# Editing a nanobody against a DUF2283 domain-containing protein from Paenibacillus

The target is a DUF2283 domain-containing protein from Paenibacillus.

Target sequence: MIKYTYDRRILSIQETAAGRDVEFQIEFHEDNGLEAGLLDIQRQFDNNEVITDVMFYSYPHRKHLVVVRQDFYIDFVLALMKQRLLLSVQWE

Starting nanobody, numbered sequentially along the chain: QVQLVESGGGLVQAGGTLKLSCAASGSDPIMLSAAWYRQAPGKQRELVASININGETDYADSVKGRFTISKDNAENTLYLRMNSLKPEDTAVYYCKALVITPDDFDDYWGQGTQVTVSS

The two are predicted to dock like this:
């Protein structure tokens, strides 16, 4: 099992299991430039064959919904880490 | 705002059938993924069935083969068809859905509908 940490003053991340999907609700609490990292992640997934397996929805007030198939869960978490949106990722 | 309203519960004899509905209302709501949960007296709420954005379904082992979840995207309505009902299915049934509107998204819960299965 993978666990990760992030700075809760900067962003909130909530996971909800939905069958073979994980629904990430991500909110950035300030306009601190970190949303650009999530856009870069979206471009990475849009530029390959997984576009329907990782779906991005962006909303006002820096809210984002990302629906990720289980097969791409680790890929998405590591993408968050690569963009420095997470502080750590570890096996449990 | 967005509301989920369950209907179709009631009293039924063992072996009977019920069809639950959960309708979304509000400003242009779209259900992306949805599920039915149930809670019997003195027990924790448990997942009964789910349907994801791609229409893939999953079921608790205790209802597999007897219950069918479906979603009507045109009517923004979630259904649970319950066949071969048992007294153990007696519970308050709740719908839960991830709903998007033009301006926001969130998870919503209905108020619940009682299903009572008598022997």
């Amino acid at each position: 099992m993978i666990k990760y940490t992030y700075d809760r003053r900067i962003l909130s991340i909530q996971e909800t299991a939905a069958g073979r999907d994980v629904e990430f609700q991500i909110e950035f609490h300030e306009d601190n430039g970190l949303e650009a990292g999530l856009l870069d992640i979206q471009r990475q997934f849009d530029n390959n064959e997984v576009i329907t397996d990782v779906m991005f929805y962006s909303y006002p007030h820096r809210k984002h919904l990302v629906v990720v198939r289980q097969d791409f869960y680790i890929d998405f978490v590591l993408a968050l880490m690569k963009q420095r949106l997470l502080l750590s990722v570890q096996w449990e | 705002q967005v509301q989920l309203v369950e209907s179709g519960g009631g009293l039924v004899q063992a072996g009977g059938t019920l069809k639950l509905s959960c309708a979304a209302s509000g400003s242009d709501p779209i259900m992306l993924s949805a599920a039915w949960y149930r809670q019997a007296p003195g027990k924790q709420r448990e997942l009964v069935a789910s349907i994801n954005i791609n229409g893939e379904t999953d079921y608790a082992d205790s209802v597999k083969g007897r219950f069918t979840i479906s979603k009507d995207n045109a009517e923004n309505t979630l259904y649970l068809r319950m066949n071969s009902l048992k007294p153990e299915d007696t519970a308050v049934y709740y719908c839960k859905a991830l709903v998007i509107t033009p301006d926001d998204f969130d998870d919503y819960w209905g108020q619940g509908t009682q299903v009572t299965v008598s022997s």

None of these binders has been made or assayed, and every structure and binding effect described here is a computed prediction.

## 1. D to N at position 58

The first variant changes D to N at position 58, in the nanobody's CDR2, and predicted affinity stays about the same. Neither side chain keeps any lasting contact with the target. The edit removes a negative charge while preserving size and shape, and that charge seems to matter little here. The starting design stays in place.

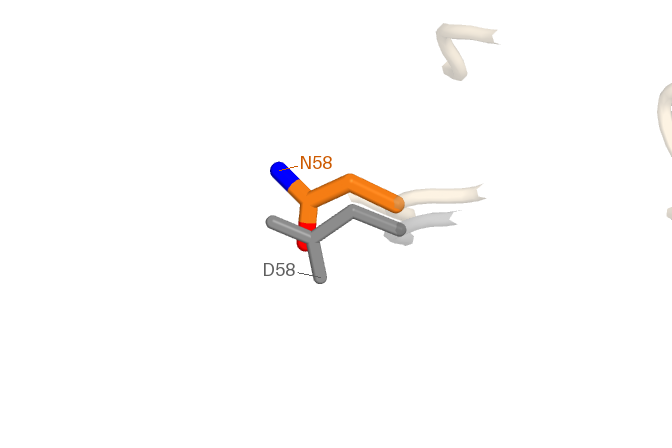
The D to N edit at position 58, with no target residue near enough to draw; in the close-ups the old side chain is gray, the new one orange and target residues blue. These views use one predicted model apiece and draw its polar contacts as dashes; the description keeps to bonds found in a majority of the models.

## 2. P to I at position 102

Changing P to I at position 102, in CDR3, puts the variant far behind in the prediction. The proline only grazes the target's Y59, and with isoleucine the nanobody cannot be placed reliably on the target. So light a contact does not explain so large a loss. Proline restricts the backbone, and a reasonable inference is that it holds CDR3 in a shape that presents its neighbours to the target. P102 stays.

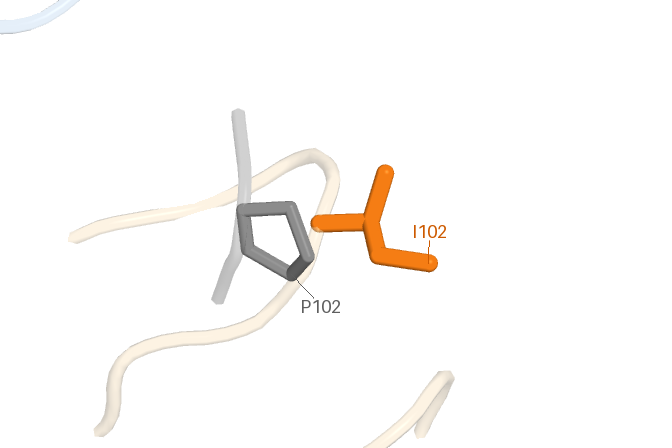
The P to I edit at position 102, overlaid on the earlier design's pose, with no target residue close enough to draw.

## 3. N to H at position 52

With N to H at position 52, in CDR2, computed binding is essentially unchanged. The asparagine lies lightly against the target's A18, R20, D21 and R69, whereas the histidine ring settles against the loop residues G19 and R20.

Nearby, the binder's I53 gains a backbone hydrogen bond to target D21 and a contact with V67, and the binder's N54 meets target T52. Farther off, binder S33 loses its hydrogen bond to target E23, I100 leaves target Y59, and F105 loses its backbone hydrogen bond to target K63. The gains in CDR2 appear to offset the losses in the other loops, and the edit is not kept.

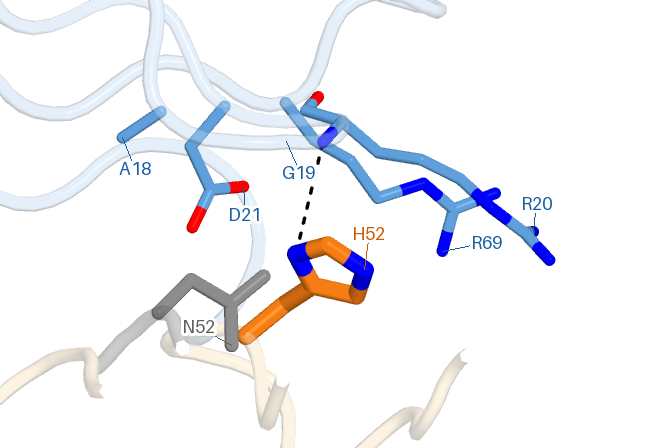
The N to H edit at position 52, with target residues A18, G19, R20, D21 and R69.

## 4. N to Y at position 52 and D to S at position 107

This variant combines N to Y at position 52 with D to S at position 107, in CDR3, and is predicted to bind more weakly. Its placement is too uncertain to read new contacts from.

Tyrosine may be too large for a spot that accepts asparagine or histidine. Serine removes a charge that sits unfavourably close to the target's E23, but it may be too short to keep the hydrogen bond that D107 makes to target Q25. Either edit or both could be responsible, and neither is carried forward.

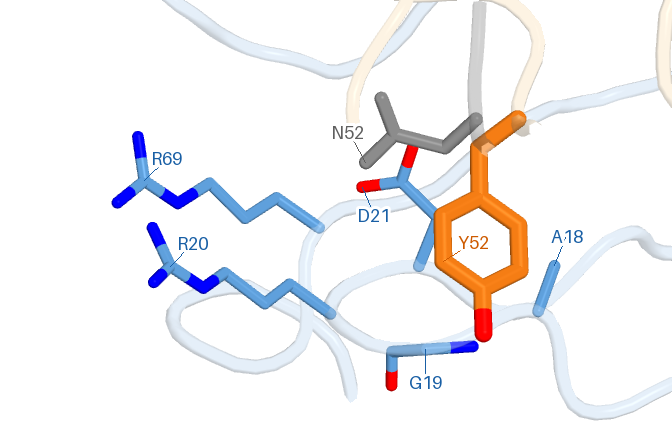
The N to Y edit at position 52, with target residues A18, G19, R20, D21 and R69.

## 5. D to E at position 103

Replacing D with E at position 103, in CDR3, leaves the prediction level with the starting design. Both side chains just brush the target's Y59 and P60. Glutamate carries the same charge one carbon farther out and finds no new partner with the extra reach, so the aspartate remains.

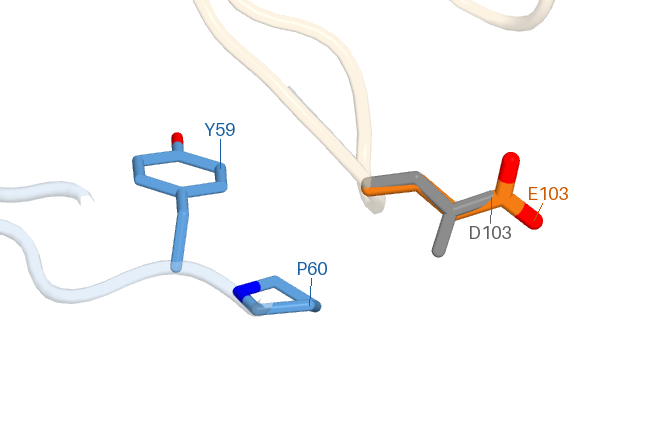
The D to E edit at position 103, with target residues Y59 and P60.

## 6. L to F at position 32

The variant with L to F at position 32, in CDR1, comes out ahead in the prediction. Leucine scarcely reaches the target's L65, while phenylalanine rests against E23, Y57, L65 and V67. The binder's L98 gives up its contact with target E23.

Y57, L65 and V67 form a largely nonpolar patch on the target's strands. A broad, flat ring probably covers this surface and shields it from water better than leucine can. The variant with F32 becomes the best design so far.

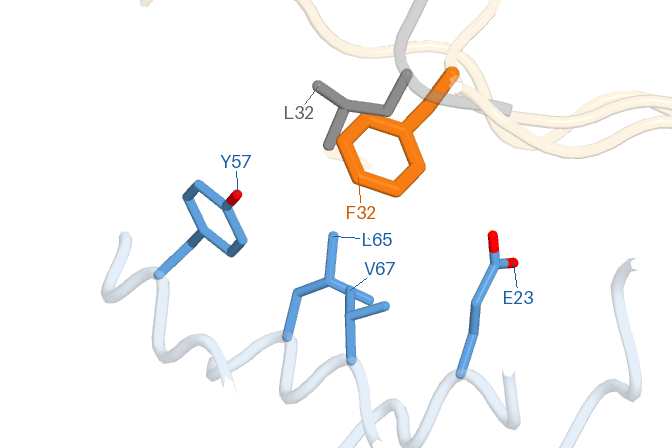
The L to F edit at position 32, with target residues E23, Y57, L65 and V67.

## 7. F to L at position 105

When F changes to L at position 105, in CDR3, predicted affinity is much lower. The phenylalanine nestles among the target's Q25, Y59, K63, H64 and L65, and its backbone forms a hydrogen bond with K63. With leucine, no dependable binding arrangement emerges.

Leucine is also hydrophobic, so nonpolar character alone seems insufficient. The site probably needs the ring's size and flat face to reach these residues together. F105 is retained.

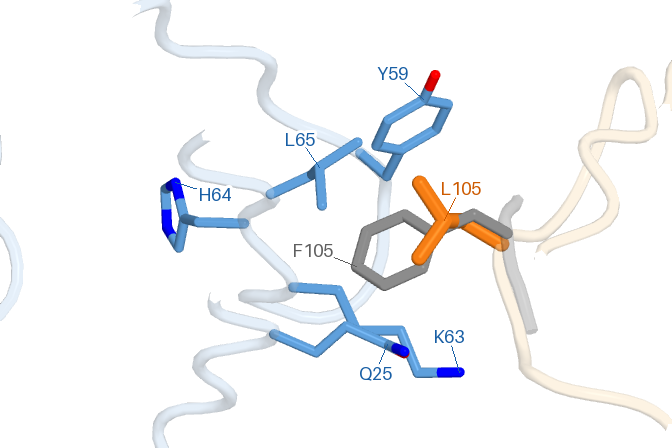
The F to L edit at position 105, with target residues Q25, Y59, K63, H64 and L65.

## 8. F to S at position 32 and D to E at position 104

Here F to S at position 32 comes with D to E at position 104, in CDR3, and computed binding goes down sharply. The model offers no trustworthy picture of the complex.

A small, polar serine could hardly cover the target's Y57, L65 and V67 as F32 does. Glutamate keeps the charge with which D104 forms a salt bridge to target K63, though its length could disturb the geometry. Losing the ring is the likelier cause on chemical grounds, but this variant cannot separate the edits. Both are dropped.

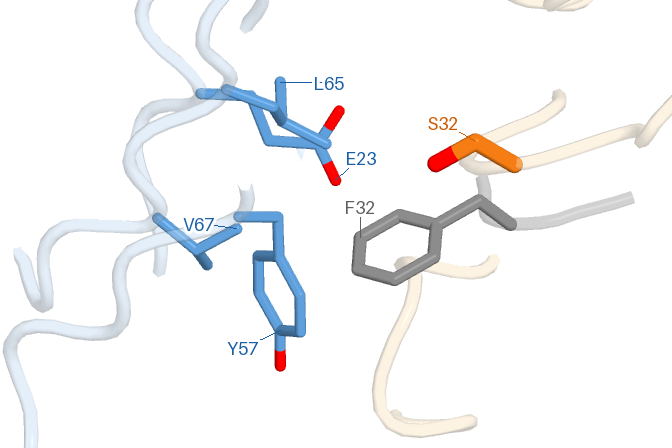
The F to S edit at position 32, with target residues E23, Y57, L65 and V67.

## 9. S to G at position 33

An edit of S to G at position 33, in CDR1, gives a nanobody that is predicted to bind more weakly. Serine forms a hydrogen bond with the target's E23, and glycine still makes one through its backbone.

The surroundings shift, however. Binder F32 loses contact with target E23, and the binder's N52 and E56 lose hydrogen bonds to the target backbone at A18 and R20, respectively. In exchange, binder S50 meets target A18 and bonds to the backbone of G19, and N52 leans against target D21. Glycine's flexibility may loosen CDR1 next to the F32 ring, leaving a poorer fit overall. S33 stays.

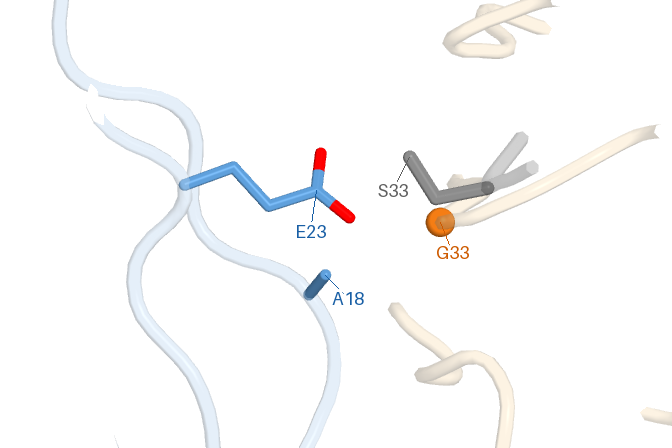
The S to G edit at position 33, with target residues A18 and E23.

## 10. D to K at position 107

Reversing a charge with D to K at position 107 leaves the variant behind in the prediction. In the best design so far, the aspartate makes hydrogen bonds to the target's Q14 and Q25. Lysine abandons these and bonds to target T16. Binder F32 also loses contact with target E23 and V67, and binder E56 loses its hydrogen bond to the backbone of target R20.

A positive charge might seem attractive with the target's E23 in the area, but no salt bridge appears. A short hydrogen-bond acceptor seems to suit the glutamines better than a long donor does, and D107 is kept.

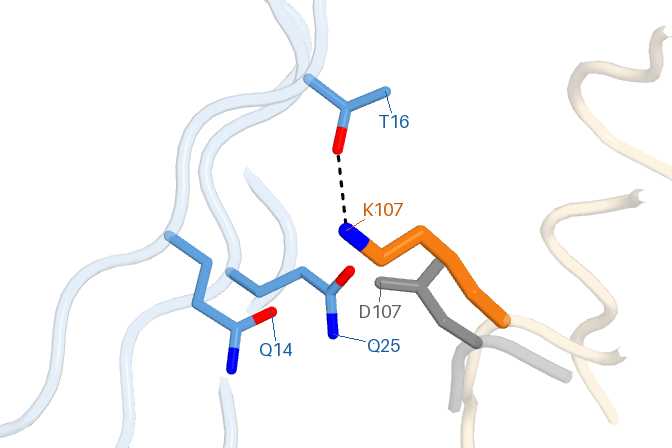
The D to K edit at position 107, with target residues Q14, T16 and Q25.

## 11. D to Y at position 104

Swapping D for Y at position 104 has no clear effect on predicted affinity. The salt bridge to the target's K63 disappears, and the tyrosine makes only glancing contact with target Y59.

The bridge therefore looks dispensable, perhaps because water competes well for both charges. This tolerance also makes the serine at position 32 a stronger suspect in variant 8, without proving the case. The best design so far keeps D104.

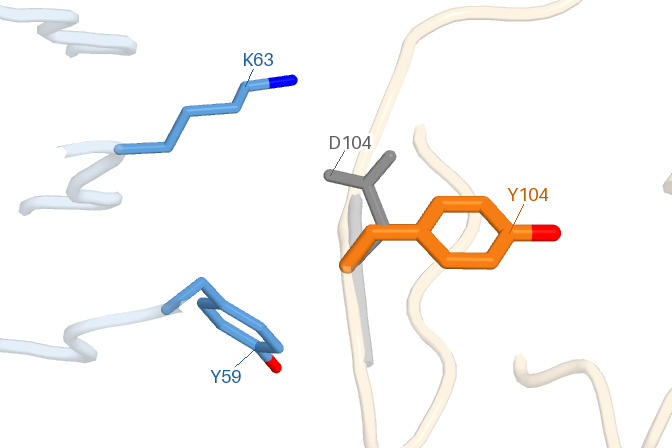
The D to Y edit at position 104, with target residues Y59 and K63.

## 12. N to R at position 54

With N to R at position 54, in CDR2, computed binding goes up. Asparagine lies at the fringe of the target's D21 and R69. Arginine lies along both, forms a salt bridge with D21 and makes a hydrogen bond to the backbone of target T52.

There are apparent costs, since the new positive charge is close to target R69 and binder F32 loses contact with target E23. Arginine's reach and its ability to engage an acid and a backbone group together seem to outweigh them. R54 joins F32 in the best design so far.

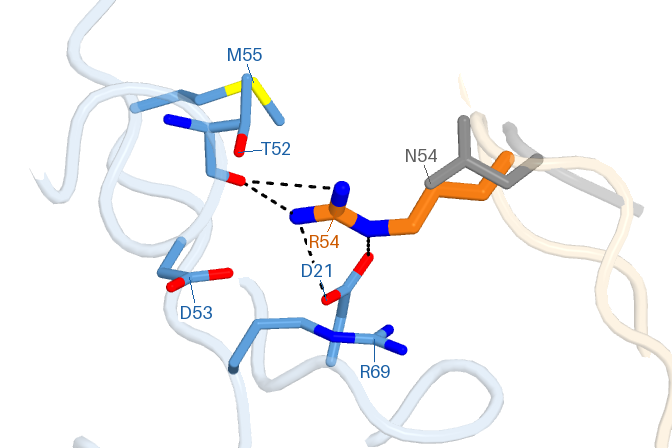
The N to R edit at position 54, with target residues D21, T52, D53, M55 and R69.

## 13. D to N at position 58

The edit of D to N at position 58 returns, now alongside F32 and R54, and the variant ties with the best design so far in the prediction. The aspartate just skims the target's G19, and the asparagine has no persistent partner. That faint contact appears to contribute little, and the edit is set aside.

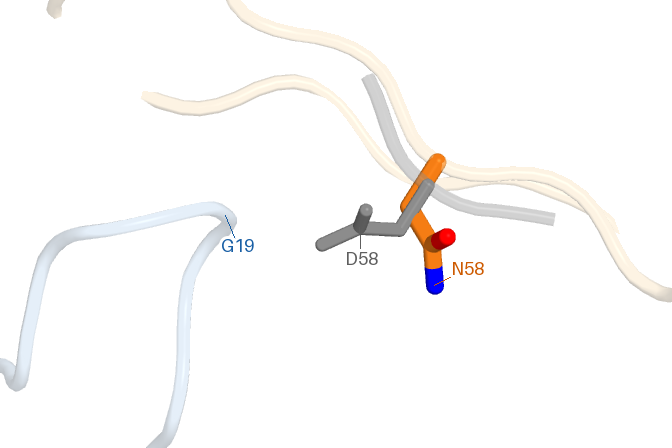
The D to N edit at position 58, with target residue G19.

## 14. I to M at position 53 and D to N at position 58

Pairing I to M at position 53, in CDR2, with D to N at position 58 gives a variant that is predicted to bind more tightly. In the best design so far, the isoleucine only brushes the target's D21 and Y57. Methionine fits against target M55 and V67, while N58 again stays clear of the target.

Since the edit at position 58 makes no difference alone on the same design, the gain most likely comes from methionine. Its longer, unbranched side chain can presumably bend into the nonpolar surface adjoining the patch under F32. Both edits are carried forward.

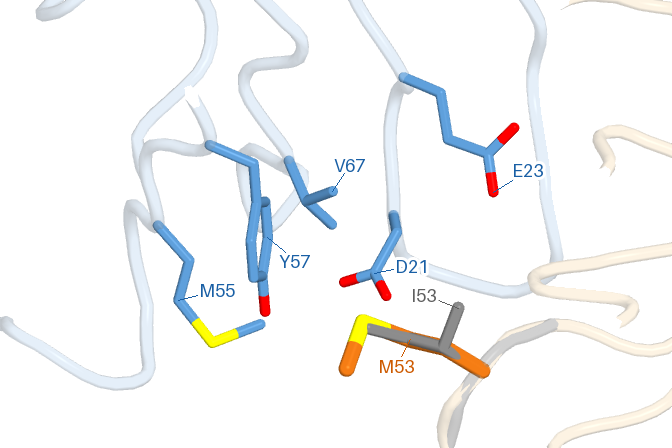
The I to M edit at position 53, with target residues D21, E23, M55, Y57 and V67.

## 15. D to G at position 28

Predicted affinity holds steady when D becomes G at position 28, in CDR1. Neither residue engages the target in any sustained way. Removing the charge and freeing the backbone seem to matter little in this part of the loop, in contrast to the glycine at position 33. The edit is not adopted.

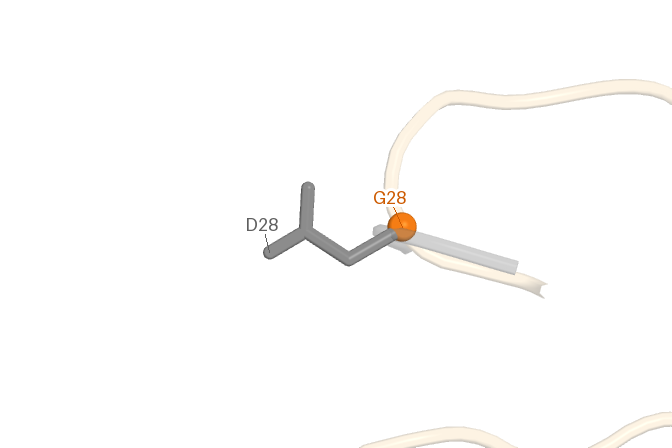
The D to G edit at position 28, with no target residue near enough to draw.

## 16. F to M at position 105

The variant carrying F to M at position 105 is predicted to bind far more weakly. Methionine still reaches the target's Q25, Y59, H64 and L65, but both the packing against K63 and the backbone hydrogen bond to it are gone. Binder I100 picks up a contact with target Y59.

The hydrogen bond alone is an unlikely explanation, as variant 3 loses it with no net penalty. Taken with the leucine result, this suggests that the site wants a rigid aromatic ring, and that touching most of the same residues is no substitute for filling the space between them. F105 stays.

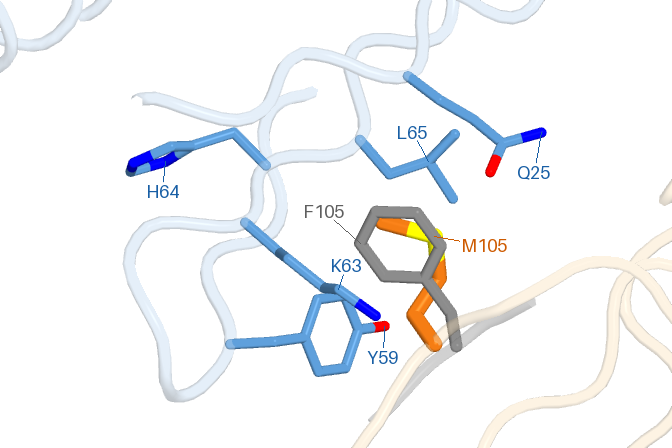
The F to M edit at position 105, with target residues Q25, Y59, K63, H64 and L65.

## 17. R to Y at position 54

After a change of R to Y at position 54, predicted affinity is lower. Tyrosine makes only slight contact with the target's D21, M55 and R69, and arginine's salt bridge to D21 and hydrogen bond to target T52 are lost. Binder E56 gains a contact with target R20, but binder M53 comes away from target M55.

Neither tyrosine nor asparagine matches arginine here, which suggests that positive charge with a long reach matters more than bulk. R54 is retained.

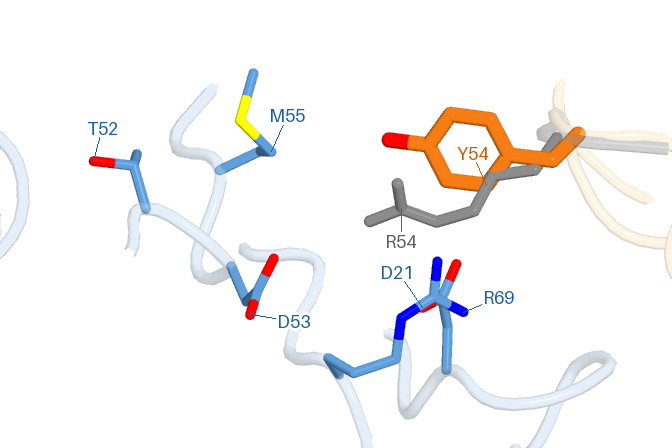
The R to Y edit at position 54, with target residues D21, T52, D53, M55 and R69.

## The best design overall

Variant 14 is the best overall, and it comes out far ahead of the starting nanobody in the prediction, with a confidently modelled interface. It carries L to F at position 32, I to M at position 53, N to R at position 54 and D to N at position 58.

Final sequence: QVQLVESGGGLVQAGGTLKLSCAASGSDPIMFSAAWYRQAPGKQRELVASINMRGETNYADSVKGRFTISKDNAENTLYLRMNSLKPEDTAVYYCKALVITPDDFDDYWGQGTQVTVSS

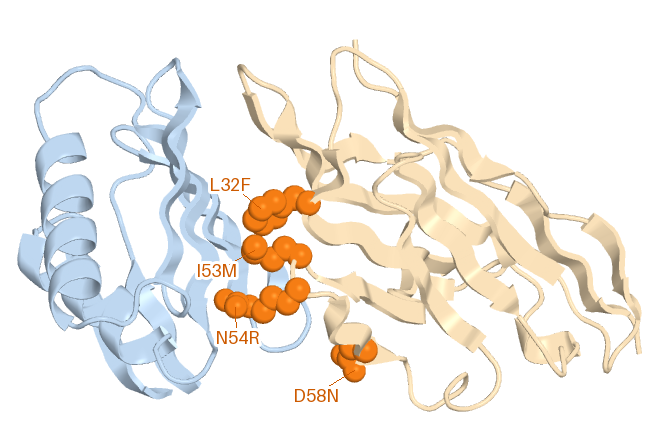
The whole final complex, with the target pale blue, the binder pale orange and the side chains that differ from the start as orange spheres.

## What this target wants from a binder

The predictions favor nonpolar side chains shaped to fit the target's strands. That means an aromatic ring at binder position 105, among target Q25, Y59, K63, H64 and L65, and another at position 32, over target Y57, L65 and V67. A flexible methionine at position 53 extends the coverage to target M55, and the binder's L98, never edited, also rests on target L65.

Around this core, the predictions favor arginine at position 54 for target D21 and the T52 backbone, serine at 33 beside target E23, and aspartate at 107 for target Q14 and Q25. In the final model, binder N52 also bonds to target A18 and D21, and binder E56 bonds to the R20 backbone and pairs with target R69. Histidine is tolerated at position 52, and E56 is never varied.

The edits to avoid, by these predictions, are above all leucine or methionine in place of F105 and isoleucine in place of P102, whose role seems to be shaping the loop. Glycine at 33, tyrosine at 54 and lysine at 107 are also disfavored. Binder positions 28, 58, 103 and 104 each accept a replacement with little change in computed binding, so the predictions favor concentrating on the nonpolar fit and the charge pairing at target D21.